Designing an antibody Fv against a helix-turn-helix regulator

Our target was a helix-turn-helix transcriptional regulator from Oscillospiraceae, or possibly one domain of it. The structures and outcomes that follow were all predicted by computer, and none was checked at the bench.

The target sequence: MKSHESFGKLVRAYRKSHHLSQQDMAELCNVSICYYQRIEHGKANLGLDLAIYIAAALDISLDELKQNVHVLPLLFV

The starting Fv: VH: EVQLVESGGGLVQPGGSLRLSCAASGFTLSDYWIHWVRQAPGKGLEWVAYIYLSDGSTYYADSVKGRFTISADTSKNTAYLQMNSLRAEDTAVYYCARNLIYGGININALEYWGQGTLVTVSS VL: DIQMTQSPSSLSASVGDRVTITCRASQSIPRFLAWYQQKPGKAPKLLIYSANTLQSGVPSRFSGSRSGTDFTLTISSLQPEDFATYYCQQSFRRPYTFGQGTKVEIK

In silico complex, binder last:
Amino acid sequence: MKSHESFGKLVRAYRKSHHLSQQDMAELCNVSICYYQRIEHGKANLGLDLAIYIAAALDISLDELKQNVHVLPLLFV
Amino acid sequence: EVQLVESGGGLVQPGGSLRLSCAASGFTLSDYWIHWVRQAPGKGLEWVAYIYLSDGSTYYADSVKGRFTISADTSKNTAYLQMNSLRAEDTAVYYCARNLIYGGININALEYWGQGTLVTVSS
Amino acid sequence: DIQMTQSPSSLSASVGDRVTITCRASQSIPRFLAWYQQKPGKAPKLLIYSANTLQSGVPSRFSGSRSGTDFTLTISSLQPEDFATYYCQQSFRRPYTFGQGTKVEIK
């Protein structure tokens, strides 16, 4: 799963668990409703700075994103 | 340089109408959230409404909903607050304010404020 | 609506004092809290956003902190220009409510 798709799922889960509308989330992220919808569906070219801002502002952990990354085993050499 | 200048305040009778202007310079109005915040004489700050022209979003405090309307004229880079059915409790200094930008990201805080315009509603 | 309760409503302090103002939200607002300073006859001035981030051009004697729904503005060493009224504001849920204000006066 691409990081944009994983991040979209994180913000959607946050929105659902806090009973927020997509418009509410757009305001919290300070983006247009259309851009928020693209973020939530994993269709946005969301920059790292915006992703970190959203996660920090909402107290969302980004640790789950690591689960979809192939970790190079640097310690096996 | 970013500036916001309110105008259009004055004395009005209860039930009357008034339109406030918020003239913006140094930035393009449609890229930001513009808020109205009011302060009754000797009292604290009260959030009134916002507009975000990029997607047309508006929201109003319950105390003014149905009576106040935000609009904007992008050719004049100016936002407006149309106030109808005015009441004595609407007497206040009205500020317009713009959200903060940091690193190209809009932040939910009011960085720039106008000087305010006084609205007095009395018989 | 989310209610913001500031305490104290007013305080008297001397230059050099450490001043602490608190703001409690009636429900969770993660880091969506700002602090403003207002002097008589002037518009409010943003001091702190996102609970603890200092606005550009604001002196480092100002700081913000968060513990759950309790937020604190601290002035580490009060200066003559810091005598003003201070407001918190939440921006998590509309309407974006302010606290009632804390007036800081010279002793």
């Amino acid at each position: 799963m691409k990081s944009h798709e994983s991040f979209g799922k994180l913000v959607r889960a946050y929105r659902k668990s806090h009973h927020l509308s997509q418009q509410d989330m757009a305001e919290l992220c300070n983006v247009s409703i259309c851009y928020y919808q693209r973020i939530e569906h994993g269709k946005a070219n969301l920059g790292l700075d915006l992703a970190i801002y959203i996660a920090a502002a909402l107290d969302i952990s980004l640790d789950e994103l690591k689960q979809n990354v192939h970790v190079l085993p640097l310690l096996f050499v | 340089e970013v500036q916001l200048v309110e105008s259009g305040g004055g004395l009005v009778q209860p039930g009357g109408s008034l339109r406030l202007s918020c003239a913006a310079s140094g930035f393009t109005l449609s890229d930001y959230w513009i808020h109205w915040v009011r302060q009754a004489p000797g009292k604290g700050l009260e959030w009134v409404a916002y507009i975000y022209l990029s997607d047309g979003s508006t929201y109003y405090a319950d105390s003014v909903k149905g009576r106040f309307t935000i609009s904007a004229d992008t050719s004049k880079n100016t936002a407006y607050l149309q106030m109808n059915s005015l009441r004595a409790e609407d007497t206040a200094v009205y500020y317009c304010a713009r959200n903060l930008i940091y690193g190209g990201i809009n932040i939910n805080a009011l960085e720039y404020w106008g000087q305010g315009t006084l609205v007095t509603v009395s018989s | 609506d989310i209610q913001m309760t500031q305490s104290p409503s007013s305080l008297s302090a001397s230059v050099g004092d450490r001043v602490t103002i608190t703001c409690r939200a009636s429900q969770s607002i993660p880091r969506f809290l700002a602090w403003y300073q207002q002097k008589p006859g002037k518009a409010p001035k943003l001091l702190i956003y996102s609970a603890n981030t200092l606005q550009s051009g604001v002196p480092s004697r100002f700081s913000g902190s968060r513990s759950g729904t309790d937020f604190t503005l601290t002035i580490s060493s009060l200066q003559p220009e810091d005598f003003a009224t201070y407001y918190c504001q939440q921006s998590f849920r509309r309407p974006y409510t302010f606290g009632q204000g804390t007036k800081v006066e010279i002793k």

Numbering runs sequentially along each chain, rather than by an antibody convention. The prefixes H: and L: mark the binder's heavy and light chains, and residues without a prefix belong to the target.

The site was largely helical, combining the acidic D24, E27 and D59, the nonpolar L20, L28, A57 and L58, and a loop around N30. At the start, the heavy chain lay mainly against that loop and Y53, while the light chain covered the nonpolar residues and offered arginines to the acids. Each step was built on the best design so far and compared with it.

Step 1. Introduced into the binder, H:N108R improved the predicted affinity. The asparagine, in CDR-H3, had hydrogen-bonded to N30. The arginine instead formed a salt bridge with E27 and packed against L28, so its charged tip and long aliphatic stem probably each found a suitable partner. The pose shifted too: H:Y50 lost its grip on E27, and contact with N30 passed from H:W33 to H:G104 and H:I105. We carried this change forward.

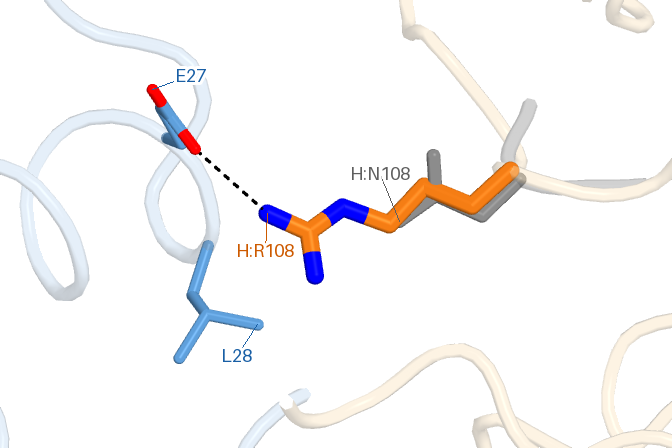
H:N108R beside target E27 and L28, with the old binder laid onto the new pose, the old side chain in gray, the new one in orange and target residues in blue. In every panel, a dashed line is a polar contact in that particular model; the description keeps to bonds found in a majority of the models.

Step 2. After H:Y102N, the binder showed predicted affinity on a par with the best design so far. Neither residue at this CDR-H3 position touched the target consistently, which probably explains the indifference. Elsewhere, L:P30 lost contact with D59 at no evident cost. The tyrosine stayed.

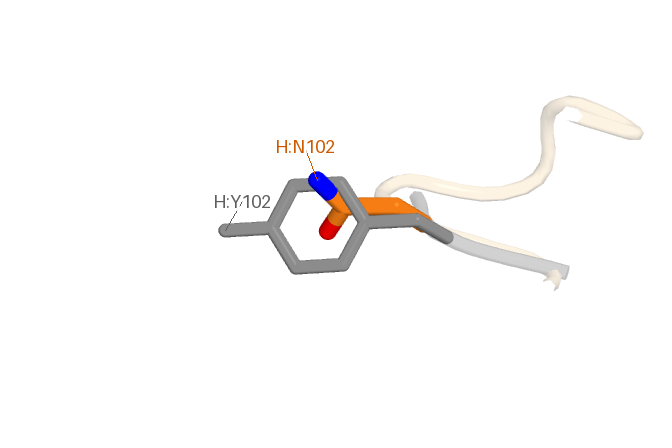
H:Y102N, with no target residue near enough to be drawn.

Step 3. The variant with H:R108S, L:S28N and L:F32L was expected to bind far more weakly. It had no reliable pose, so we could reason only from the old contacts. Serine could not replace the salt bridge to E27, and leucine removed the CDR-L1 aromatic ring that had rested on L28 and A57. L:S28 had merely grazed H18. The first two changes were the likelier causes, but we could not separate them, and none was kept.

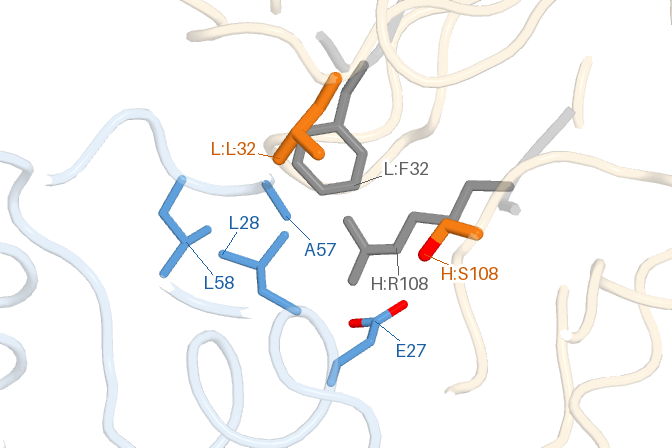
L:F32L and H:R108S with target E27, L28, A57 and L58.

Step 4. Modeling suggested that, upon H:Y50H, H:R108N and L:F32Q, the binder lost much of its affinity. Its placement on the target became uncertain. H:Y50, in CDR-H2, had only brushed E27, so it had little direct contact to lose. The other changes removed the charge facing E27 and put a polar amide against nonpolar L28 and A57. Since the starting design had docked with H:N108, that reversion alone seemed an incomplete explanation. We discarded the set.

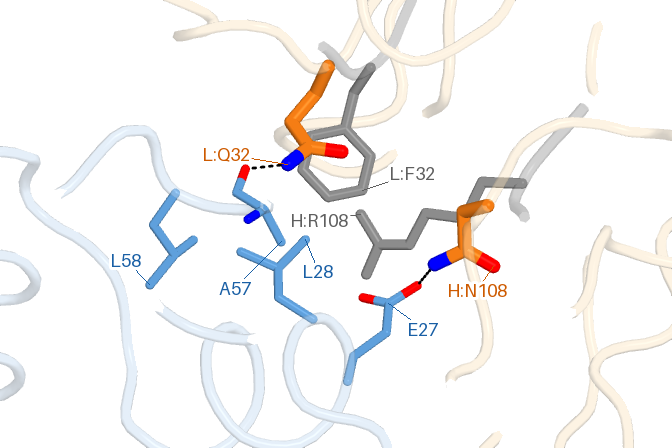
L:F32Q and H:R108N with target E27, L28, A57 and L58.

Step 5. Together, L:P30R and L:R93Q sharply reduced the predicted affinity. No dependable complex emerged. The CDR-L1 proline had packed against L58 and D59, and the CDR-L3 arginine had hydrogen-bonded to the backbone of H18 and H19. An arginine near D59 might look attractive, but it replaced a compact ring that may have both fitted the surface and held the loop in shape. Neither change was retained.

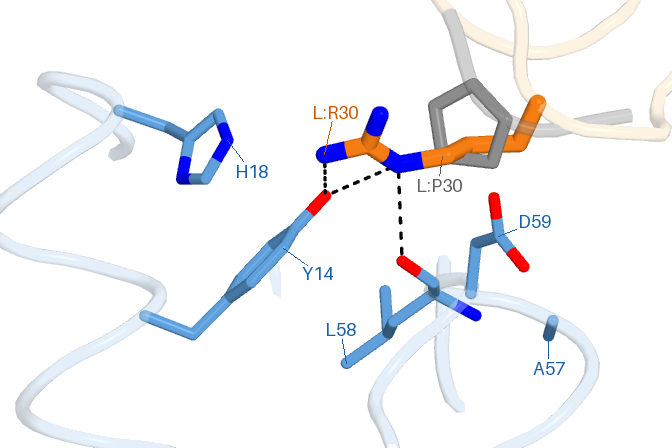
L:P30R with target Y14, H18, A57, L58 and D59.

Step 6. After H:Y50N, L:F92W and L:R93K, the binder showed a large loss in predicted affinity. Again the model could not settle on a pose. L:F92 had nestled against Y14, H18 and L28, where tryptophan may have been too bulky. Lysine kept the charge of L:R93 but not its hydrogen-bonding geometry, while H:Y50 had been peripheral. Even conservative-looking changes could evidently be costly in combination, and we set these aside.

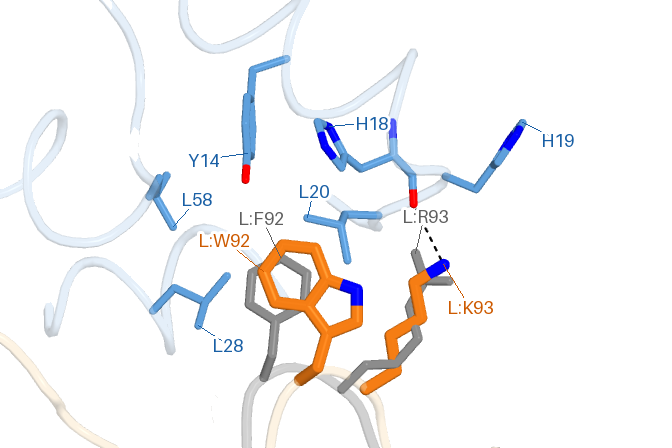
L:F92W and L:R93K with target Y14, H18, H19, L20, L28 and L58.

Step 7. With H:I105S, L:P30F and L:F32V, the binder was expected to hold the target much more weakly. No trustworthy structure was available to inspect. Serine shortened a side chain that had packed on N30 and Y53, phenylalanine added bulk where proline had met L58 and D59, and valine withdrew the ring from L28 and A57. Both light-chain positions stayed nonpolar, hinting that shape mattered as well, although the heavy-chain change confounded that reading. All were dropped.

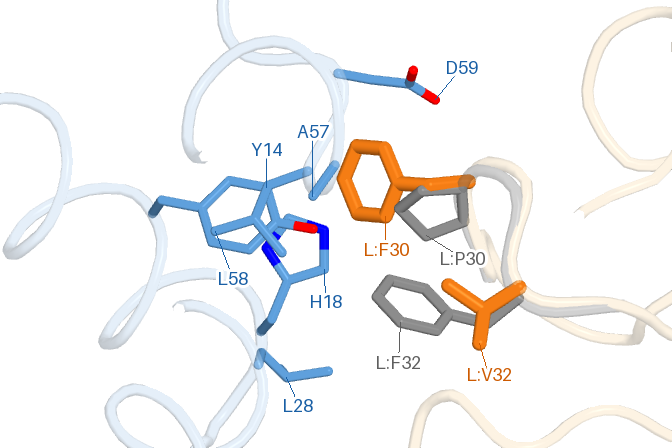
L:P30F and L:F32V, laid onto the earlier design's pose, with target Y14, H18, L28, A57, L58 and D59.

Step 8. Modeling suggested that, upon H:G104A and L:R93S, the binder lost affinity. The alanine preserved the glycine's backbone hydrogen bond to N30. The serine, however, gave up the bonds to H18 and H19 and made no lasting contact in their place. It may simply have been too short, though a cost from replacing the flexible glycine could not be excluded. We kept neither.

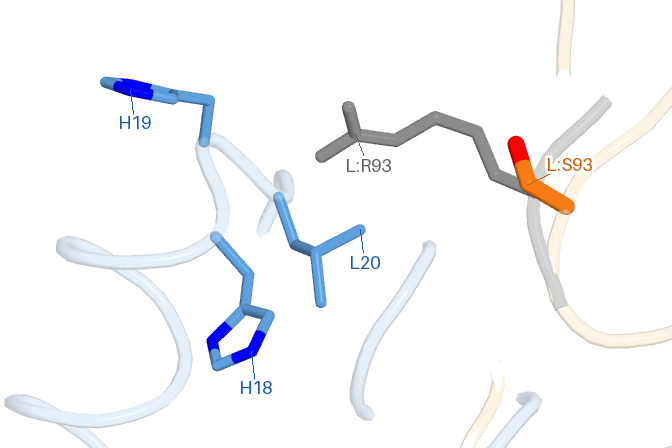
L:R93S with target H18, H19 and L20.

Step 9. On its own, L:R93L left the predicted affinity about the same. Leucine traded the backbone hydrogen bonds for packing on L20 and D24. Meanwhile L:F32 gained contact with L58, L:P30 lost D59, and H:R108 came away from E27 and L28. The new packing may have offset those losses. Apparently L:93 needed neither a positive charge nor hydrogen bonds if it could touch the target in another way. The best design so far stood.

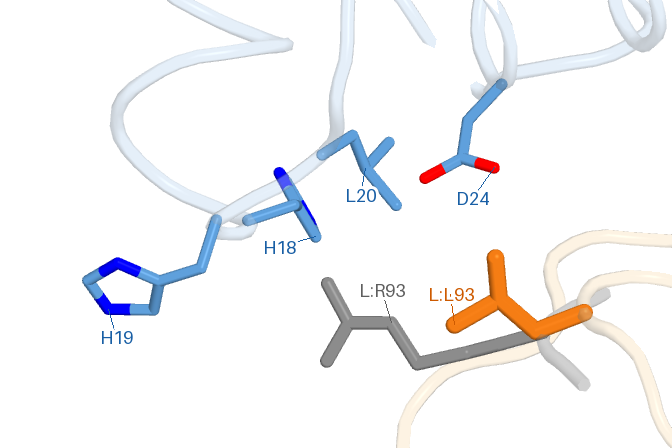
L:R93L with target H18, H19, L20 and D24.

Step 10. After H:W33Y and L:R93N, the binder showed a gain in predicted affinity. The CDR-H1 tryptophan had no longer been making steady contact, whereas tyrosine packed on E27 and hydrogen-bonded to it, a natural pairing of hydroxyl and carboxylate. The asparagine kept a bond to the H18 backbone and packed on L20.

Around them, H:R108 added a salt bridge to D24 and H:N106 met E27, while contacts from H:G104 to N30, H:I105 to Y53 and L:F32 to A57 disappeared. Fuller engagement of the acidic pair was a plausible reason for the gain, but neither change could claim it alone. Both went forward.

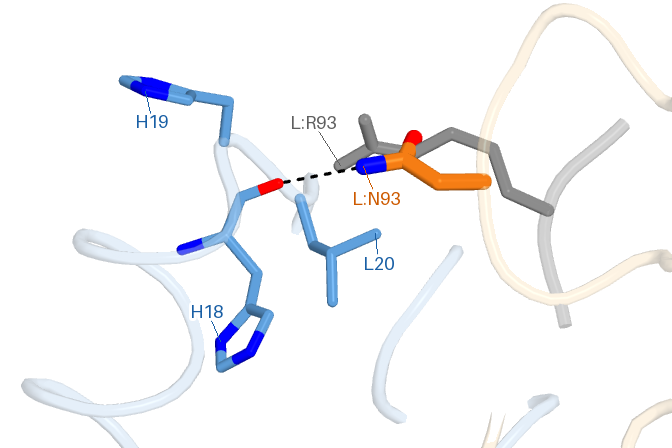
L:R93N with target H18, H19 and L20.

Step 11. The variant carrying H:R108T and L:P30N was expected to bind far less tightly. The model could not place it with confidence. Threonine lacked the charge and reach to bridge D24 and E27, and asparagine put a polar group where proline had packed on L58 and D59. Either could have undermined the interface, and neither was kept.

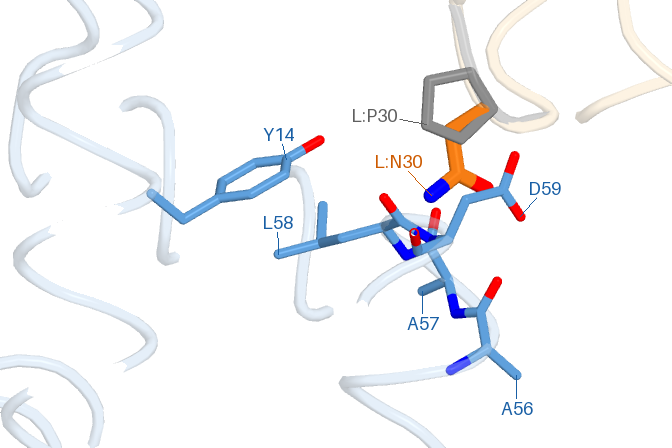
L:P30N, laid onto the earlier design's pose, with target Y14, A56, A57, L58 and D59.

Step 12. Modeling suggested that, upon H:R108G, H:E111D and L:P30I, affinity fell steeply. The pose was again unresolved. Glycine removed the whole side chain that had served D24, E27 and L28, and isoleucine, though nonpolar, lacked proline's backbone constraint. H:E111 had made no persistent contact, so any effect there was presumably indirect. We left this variant behind.

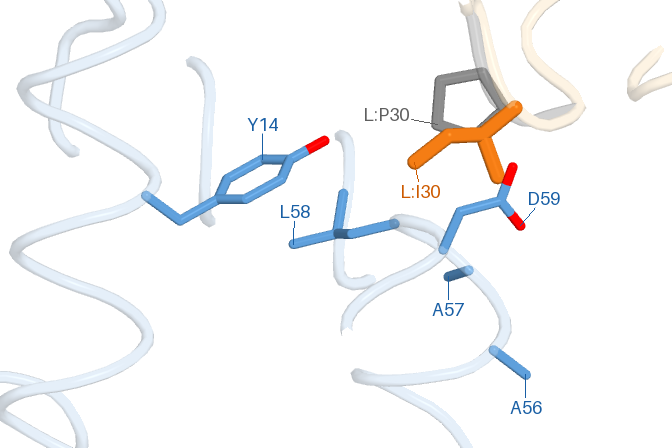
L:P30I, laid onto the earlier design's pose, with target Y14, A56, A57, L58 and D59.

Step 13. In combination, H:I105L and L:F32W lowered the predicted affinity. Locally, things looked reasonable: leucine kept N30 and exchanged V31 for Y53, while tryptophan kept L28, added packing on A57 and hydrogen-bonded to its backbone. But H:Y33 and H:N106 both lost E27, even as L:R94 gained a salt bridge to it. The new contacts may have come at the expense of the heavy chain's fit around E27. Neither change was adopted.

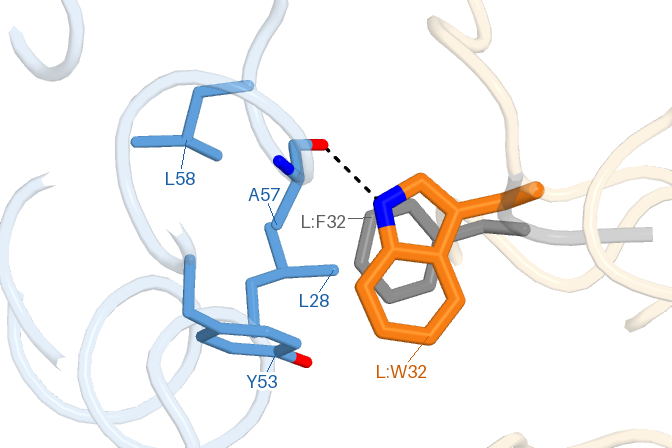
L:F32W with target L28, Y53, A57 and L58.

Step 14. After H:Y102N, H:N106P and L:S91M, the binder showed higher predicted affinity. The contacts did not explain why. H:102 remained away from the target, proline packed on E27 as asparagine had, and methionine made no steady contact where serine had skimmed L28. H:R108 even lost some packing on D24. Proline might have stiffened CDR-H3, or methionine might have supported the loops from within. We carried all three forward.

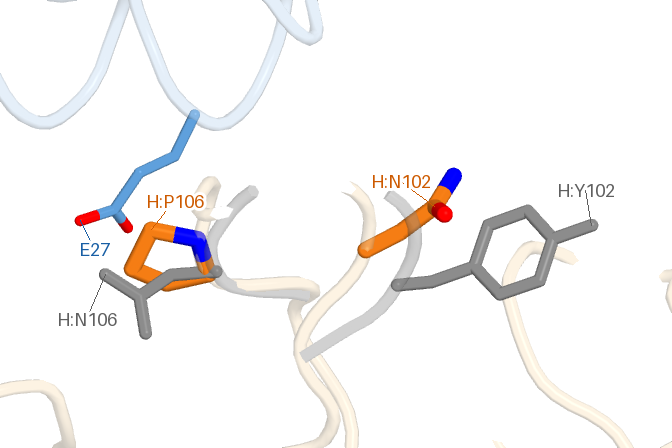
H:N106P and H:Y102N with target E27.

Step 15. With the reversion H:P106N, the binder was expected to bind about as tightly as before. Both residues packed on E27, so proline's rigidity seemed unnecessary. Because H:Y102N had also been neutral in step 2, this pointed toward L:S91M, or a joint effect, as the source of the previous gain, although the methionine was never tried alone. The proline stayed.

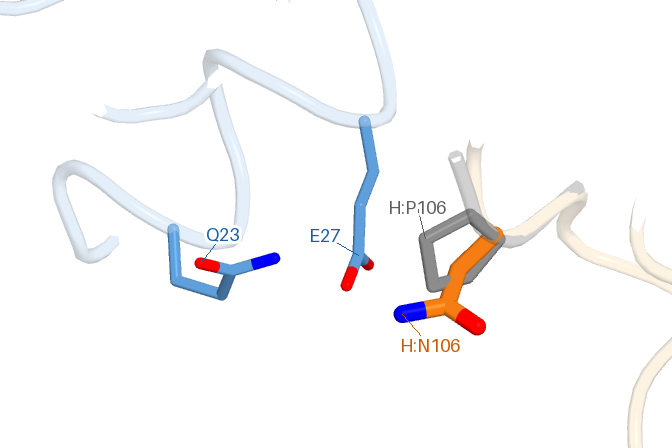
H:P106N with target Q23 and E27.

The best design overall came from step 14 and carried H:W33Y, H:Y102N, H:N106P, H:N108R, L:S91M and L:R93N. Its modeled interface was confident, and it was predicted to bind far better than the start.

Its sequence: VH: EVQLVESGGGLVQPGGSLRLSCAASGFTLSDYYIHWVRQAPGKGLEWVAYIYLSDGSTYYADSVKGRFTISADTSKNTAYLQMNSLRAEDTAVYYCARNLINGGIPIRALEYWGQGTLVTVSS VL: DIQMTQSPSSLSASVGDRVTITCRASQSIPRFLAWYQQKPGKAPKLLIYSANTLQSGVPSRFSGSRSGTDFTLTISSLQPEDFATYYCQQMFNRPYTFGQGTKVEIK

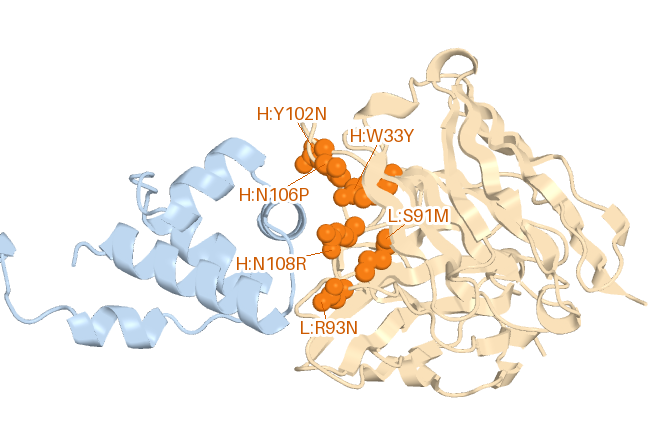
The whole final complex, with the target in pale blue, the binder in pale orange and side chains that differ from the start as orange spheres.

So what did this target want? The predictions favored positive charge and hydrogen-bond donors facing its acids. Arginine at H:108, the only gain isolated by a single change, ended up bridging D24 and E27. Tyrosine at H:33 bonded to E27, while L:R94 paired with D24 and the framework residue L:R66 with D59.

Beside those acids, the predictions favored closely fitted rings: L:P30 on L58 and D59, L:F32 on L28, and L:F92 among Y14, H18, L20 and L28. Every variant with a large predicted loss had altered at least one of these, though always alongside other changes. L:R31 on Y53 and A57, and H:I105 on N30 and V31, extended the interface.

There was more freedom at H:102 and H:106, and at L:93, where arginine, leucine and asparagine each found a way to touch the stretch from H18 to L20. Methionine at L:91 seemed worth keeping, for reasons unresolved. The predictions argued against shortening H:R108, resizing the light-chain rings, or accepting new contacts that loosened the heavy chain's hold on E27.